Interviewer: The target is an alpha-L-fucosidase from Bacillota, or possibly one domain of it.

Target sequence: MNELGEPIPWEACITLNDHWGYHATDKNYKSPRQVIRALVECVSKNGNLLLNVGPDAKGEIPKESLAILSVVGEWLRRNGDSIYGCGIAALPKPEWGRYTQKGNKLYAHIFDRGIGPIYFQGLKGKIKKARLLSDGSELHVETPWMADQYSDTDSGAFIHLAGGDLPDELDTVIELELTEEI

Starting binder sequence: SDRLRFGGYEAERISEEDGVSVYELRTDDRVFYIAVKGNIQLLVTVDPDTPFDPDQLARLRIAIS

Predicted complex (target, then binder):
Amino acid sequence: MNELGEPIPWEACITLNDHWGYHATDKNYKSPRQVIRALVECVSKNGNLLLNVGPDAKGEIPKESLAILSVVGEWLRRNGDSIYGCGIAALPKPEWGRYTQKGNKLYAHIFDRGIGPIYFQGLKGKIKKARLLSDGSELHVETPWMADQYSDTDSGAFIHLAGGDLPDELDTVIELELTEEI
Amino acid sequence: SDRLRFGGYEAERISEEDGVSVYELRTDDRVFYIAVKGNIQLLVTVDPDTPFDPDQLARLRIAIS
């Protein structure tokens, strides 16, 4: 944070395996999920990800690295709106994952699904539309009236995702179109 | 932009295609290639005497395009 409390852009640097250069016996590569979550963490804190890719002795990108990057790339083609041009949201970190934000679009990155619906603290009455980013399917936003009667604080909103598992095992992204930019 | 700030230096853009810019920074003992799209950057570091194939640069671009 600078002197005015504004986020300062920063960059995180990671490698695909445990070595910055190529190492033929180092097969401890990060998974596509780990890379995507690192990217989201960087963007959610107003930063960027620098991903080091070590070429082999022939100057070629290892096949293991290419496989990981391919999966990440396909995820970005489905969900890139939640990354590109996004930054920190003026909301506390939720229990299930992280937010990224661009204008009046808030992106909920659901890393851990608990039992029941996904809870969005502080967003009661602020969500105009919700959709699953990967396929654009609209999601129903529910505000429980009973919880509001017993709370001194602004209540949140709930979104139910169909089925038991998250739709995207790498990172499920809900796009929230807000009534106004937070 | 034709330039990218990297580690107190400026890398020169050597290509731009499909929304991905590729930059090169040559120093006395290392060459850096950086493929950039928005918030994600892929970094490759090679020895100046080790050729980095143009096909590999295309693979970096495709990986994040």

Designer: All structures and binding effects here are a model's computed estimates, not measurements.

Interviewer: The first step takes the binder's Val46 to Leu and Gln56 to Asp. How does that alter the interaction?

Designer: It is predicted to stay about the same, so the starting design remains the parent. Leu46 keeps valine's contact with the target's Pro55 and also reaches Gly59. Helix residue 56 still hydrogen-bonds to the backbone of the target's Ile61, but now leans against that residue instead of Glu60.

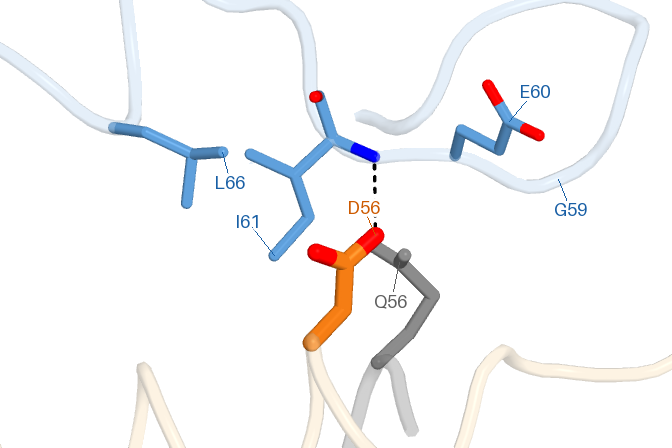
Gln56 to Asp near the target's Gly59, Glu60, Ile61 and Leu66, with the old side chain gray, the new one orange and the target blue. The close-ups each come from a single predicted structure, whose polar contacts are dashed; a bond that most other predictions lack is treated as absent in the text.

Interviewer: With Lys37 to Ile and Leu42 to Tyr, does the binder hold on as well?

Designer: No, it is predicted to hold less well. Leu42, on the binder strand that pairs with the target, touches the target's Leu51 and Leu69; tyrosine keeps only Leu51. Ile37 nearly loses lysine's contact with the target's Tyr84. A polar-tipped ring may fit poorly between leucines, though either mutation could be responsible.

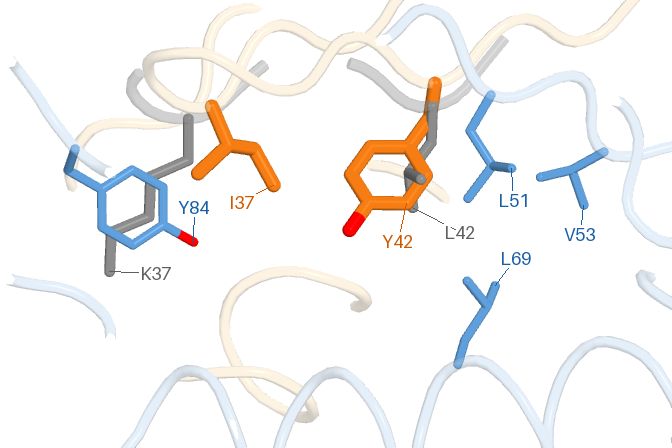
Leu42 to Tyr and Lys37 to Ile, with the target's Leu51, Val53, Leu69 and Tyr84.

Interviewer: If Gln41 to Lys, Val46 to Leu and Ala63 to Val were the only differences from the parent, would binding stay the same?

Designer: No, predicted binding increases, and this becomes the parent. Lys41 keeps glutamine's backbone hydrogen bonds to the target's Leu49 and Leu51 and adds a salt bridge to its Glu11. Leu46 and Val63 offer more hydrophobic surface to their existing target partners, Pro55 and Leu69. The charge pair is a plausible contributor, but it isn't tested alone.

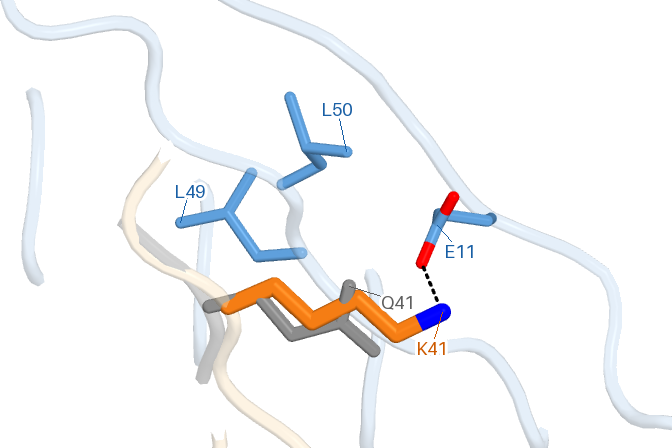
Gln41 to Lys, with the target's Glu11, Leu49 and Leu50.

Interviewer: I'm worried Lys41 to Leu with Leu60 to Phe might wreck binding. Should I be?

Designer: Yes, binding is predicted to worsen. Leu41 keeps the backbone pairing but cannot form the salt bridge to the target's Glu11. Phe60, in the binder's helix, extends its reach from the target's Ile61 to Leu66 and Leu69. I infer that either the lost charge outweighs that packing or the ring fits awkwardly.

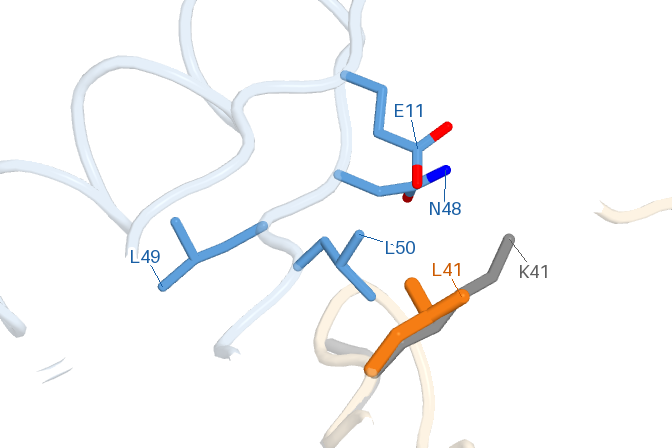
Lys41 to Leu, with the target's Glu11, Asn48, Leu49 and Leu50.

Interviewer: Hypothetically, would Ser1 to Ala and Leu46 to Glu make the binder worse or better?

Designer: Much worse, by the prediction. Leu46 rests against the target's Pro55, whereas glutamate finds no stable partner, probably because a carboxylate suits that nonpolar ring poorly. The binder's Ser1 only grazes the target's Glu3, so losing that contact seems the lesser cause.

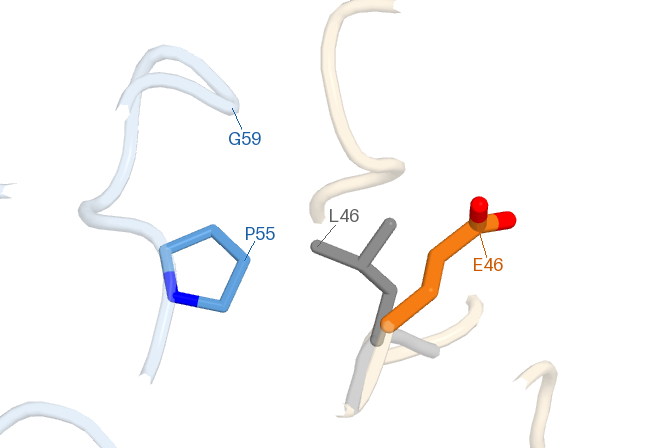
Leu46 to Glu, with the target's Pro55 and Gly59.

Interviewer: What do Phe6 to Ala and Lys41 to His do to the interaction?

Designer: The modelled interaction is greatly diminished. Histidine, shorter and mostly uncharged, makes a hydrogen bond to the target's Glu11 in place of the salt bridge. Ala6 gives up a faint contact with the target's Leu50, and removing a ring from the binder's first strand might also loosen its fold.

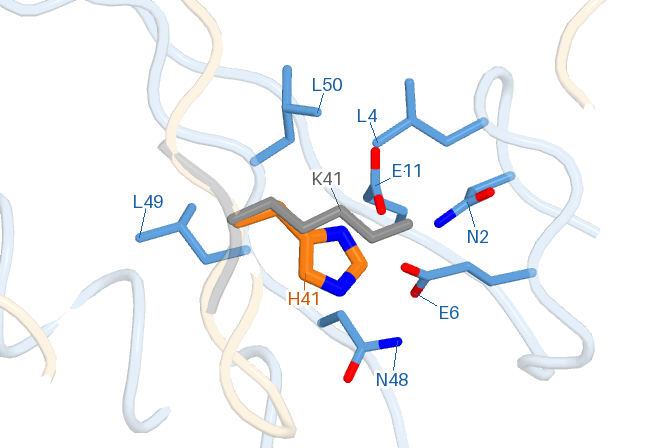
Lys41 to His, with target residues including Glu11, Asn48, Leu49 and Leu50.

Interviewer: Is the grip as good with Lys37 to Leu, Leu43 to Trp and Leu46 to Tyr?

Designer: No, the predicted grip is far weaker. Trp43 retains the strand pairing and gains the target's Glu6, Pro7 and Pro9, while Leu37 and Tyr46 still meet its Tyr84 and Pro55. However, the binder's Ile40 loses the target's Tyr84, and its Val63 loses Leu69. The bulky rings may shift the binder's seating.

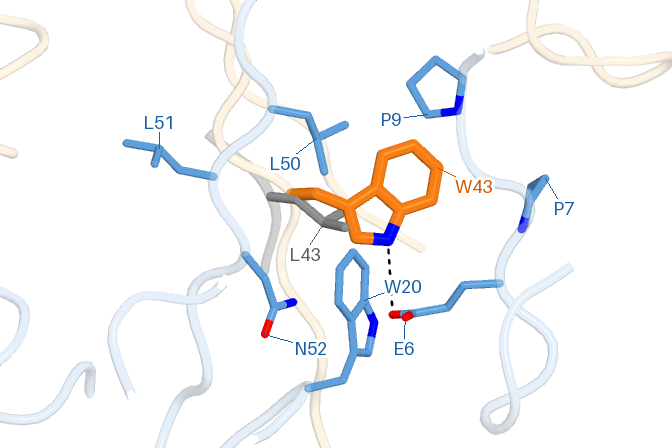
Leu43 to Trp, with target residues including Glu6, Pro7, Pro9 and Leu50.

Interviewer: Would binding be unchanged after Leu42 to Asn, Leu43 to Ala and Gln56 to Ser?

Designer: No, it is expected to drop sharply. The variant cannot be placed reliably on the target, so its contacts are unknown. In the parent, Leu42 and Leu43 lie against the target's Leu51 and Leu50, and Gln56 bonds to its Ile61 backbone. Smaller or more polar side chains presumably strip away too much of that support.

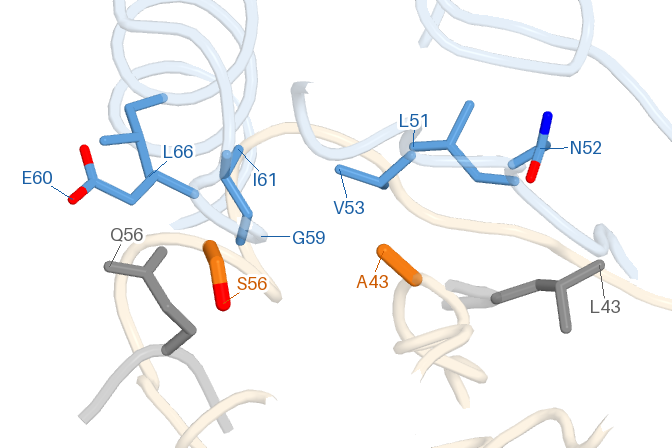
Leu43 to Ala and Gln56 to Ser, laid onto the parent's pose, with target residues including Leu51, Asn52, Val53 and Ile61.

Interviewer: Should I worry about Lys37 to Arg with Ile62 to Ala?

Designer: No, they are predicted to enhance binding, and this is the new parent. Arg37 lies against the target's Tyr84 as lysine does, and Ala62 keeps a backbone hydrogen bond to its Arg77. Arginine's flat, charged tip can suit an aromatic ring, and alanine favors helices, but the contacts themselves don't explain the gain.

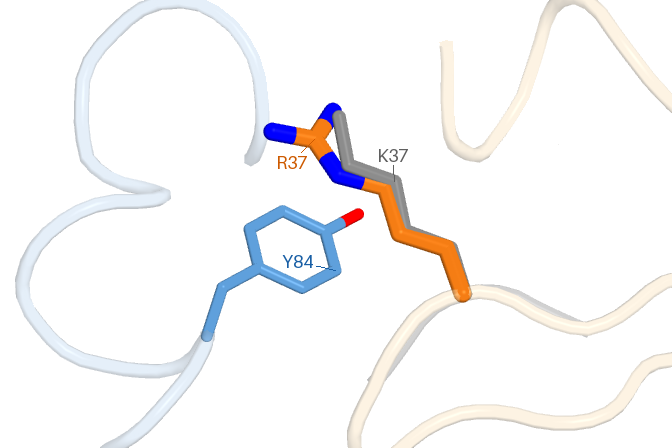
Lys37 to Arg, with the target's Tyr84.

Interviewer: Would Arg37 to Tyr, Val44 to Met and Ile64 to Trp help or hurt?

Designer: They hurt badly in the prediction. Ile64 merely brushes the target, while Trp64 spreads across its helix at Leu69, Val72, Gly73 and Leu76. Met44 adds the target's Ile61 to Pro55. But Tyr37 all but leaves the target's Tyr84, and the binder's Ile40 loses Ile83 and Tyr84. The new bulk may come at the expense of the existing fit.

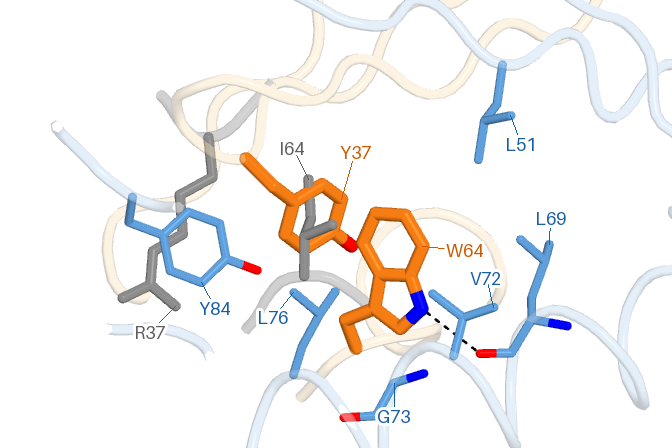
Ile64 to Trp and Arg37 to Tyr, with the target's Leu51, Leu69, Val72, Gly73, Leu76 and Tyr84.

Interviewer: How do Phe52 to Ile, Leu60 to Met and Ala62 to Met affect the interaction?

Designer: The computed interaction is diminished. The binder's loop residue 52 loses a light touch on the target's Gly59, residue 60 trades a marginal contact with Val53 for one with Ile61, and Met62 keeps the backbone bond to Arg77. These small shifts don't account for the decline.

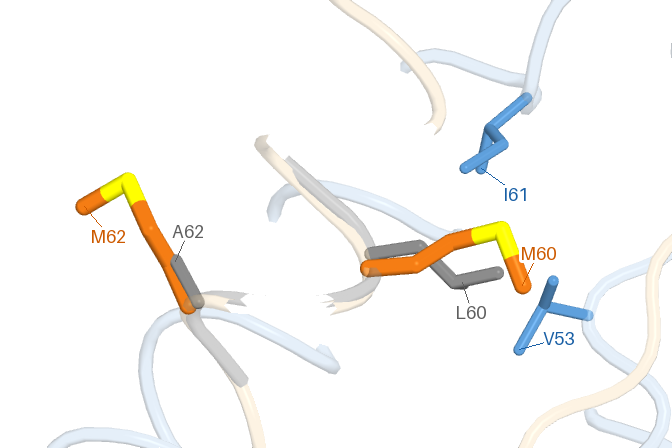
Ala62 to Met and Leu60 to Met, with the target's Val53 and Ile61.

Interviewer: Does a variant with Thr50 to Tyr and Ile64 to Val hold on as well as the parent?

Designer: No, its predicted hold is weaker. Thr50, in a binder loop, skims the target's Lys58 and Gly59, and tyrosine settles against Lys58. Val64, like isoleucine, hardly reaches the target's Leu76 and Tyr84. The contacts offer no clear reason for the loss.

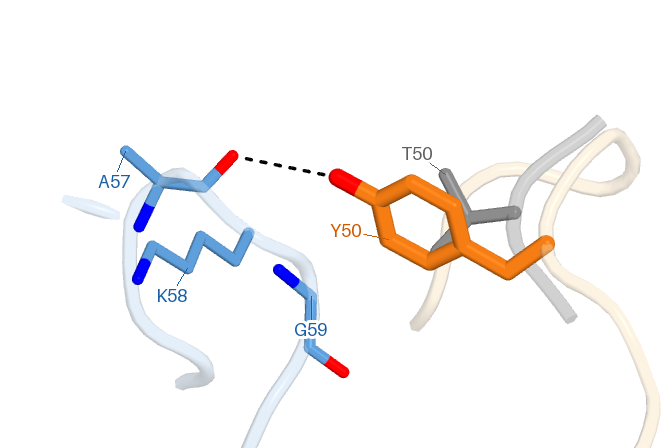
Thr50 to Tyr, with the target's Ala57, Lys58 and Gly59.

Interviewer: Suppose the only differences were Arg37 to Glu, Lys41 to His and Ile64 to Leu. Would binding stay the same?

Designer: No, predicted binding decreases. Leu64 gains the target's Leu69, Val72 and Leu76, but Glu37 scarcely meets its Tyr84, and His41 again reduces the Glu11 salt bridge to a hydrogen bond. Every variant that replaces Lys41 falls behind, which suggests the charge matters, although other mutations always come along.

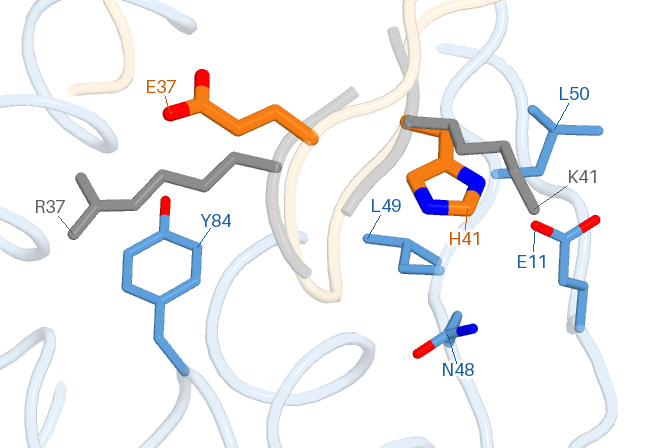
Lys41 to His and Arg37 to Glu, with the target's Glu11, Asn48, Leu49, Leu50 and Tyr84.

Interviewer: Is there reason to worry about Phe6 to Trp with Arg37 to Met?

Designer: Yes, binding is predicted to worsen greatly. Trp6 only grazes the target's Glu11 and Leu50, while Met37 mostly loses Tyr84. Nearby, the binder's Asn39 loses its bond to the target's Cys86 backbone, and Ile40 loses Ile83. Arginine may help steady this region, or tryptophan may strain the binder's sheet.

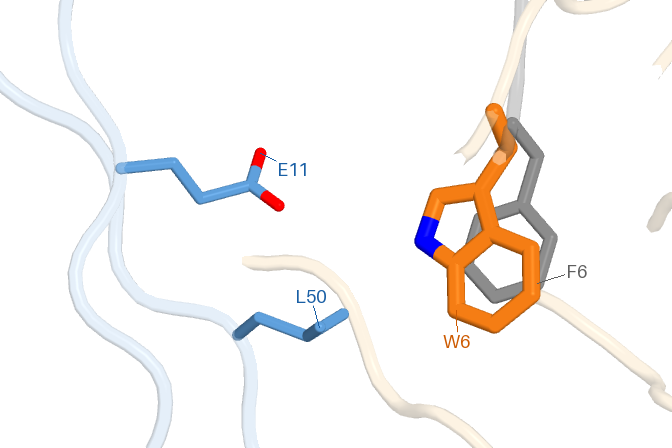
Phe6 to Trp, with the target's Glu11 and Leu50.

Interviewer: Would Gly7 to Arg and Ile40 to Phe make the binder worse or better?

Designer: Better, as modelled, and both are kept. Ile40 contacts the target's Leu39, Leu76, Ile83 and Tyr84. Phenylalanine keeps Leu39 and Leu76 and exchanges the others for Leu49 and Leu51, so its ring plausibly fills this leucine-lined hollow more fully. The binder's residue 7 has no lasting target contact either way, though an indirect effect is possible.

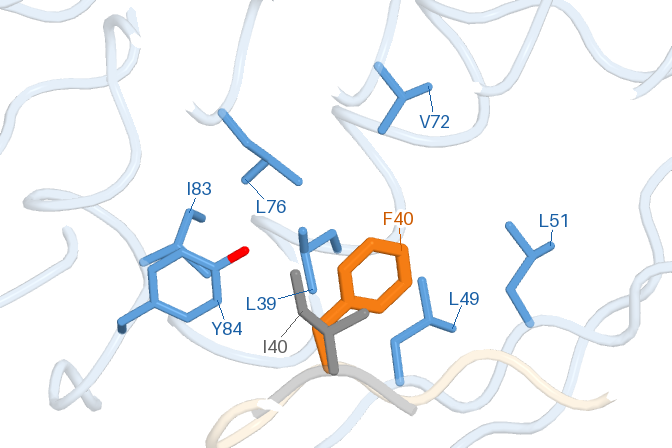
Ile40 to Phe, with target residues including Leu39, Leu49, Leu51 and Leu76.

Interviewer: Which design is best overall?

Designer: That last one, predicted to bind far better than the start, with a confidently modelled interface. It carries Gly7 to Arg, Lys37 to Arg, Ile40 to Phe, Gln41 to Lys, Val46 to Leu, Ile62 to Ala and Ala63 to Val.

Final sequence: SDRLRFRGYEAERISEEDGVSVYELRTDDRVFYIAVRGNFKLLVTLDPDTPFDPDQLARLRAVIS

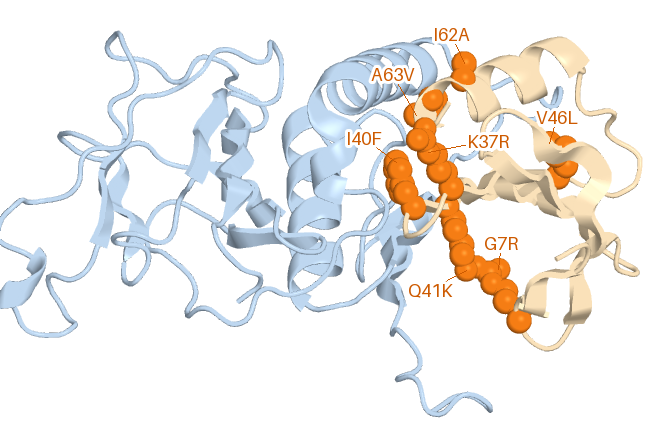
The whole final complex, with the target pale blue, the binder pale orange and side chains that differ from the start as orange spheres.

Interviewer: So what does this target want from a binder?

Designer: The predictions favor backbone pairing from binder residues 39, 41 and 43 to the target's Leu49, Leu51 and Val53. Along that strand, they favor phenylalanine at 40 among the target's leucines, lysine at 41 facing Glu11, leucines at 42 and 43, and modest hydrophobic side chains at 44 and 46 against Pro55. Binder Arg37 covers the target's Tyr84. In the binder's helix, Gln56 bonds to the target's Ile61, Arg59 and Val63 meet Leu66 and Leu69, and the Ala62 backbone bonds to Arg77.

Since the mutations come in groups, the cautions are tentative. The predictions argue against losing the positive charges at 37 and 41, putting an acid at 46, shrinking the strand's leucines, or adding large rings at 42, 43 or 64, even where a ring makes new contacts.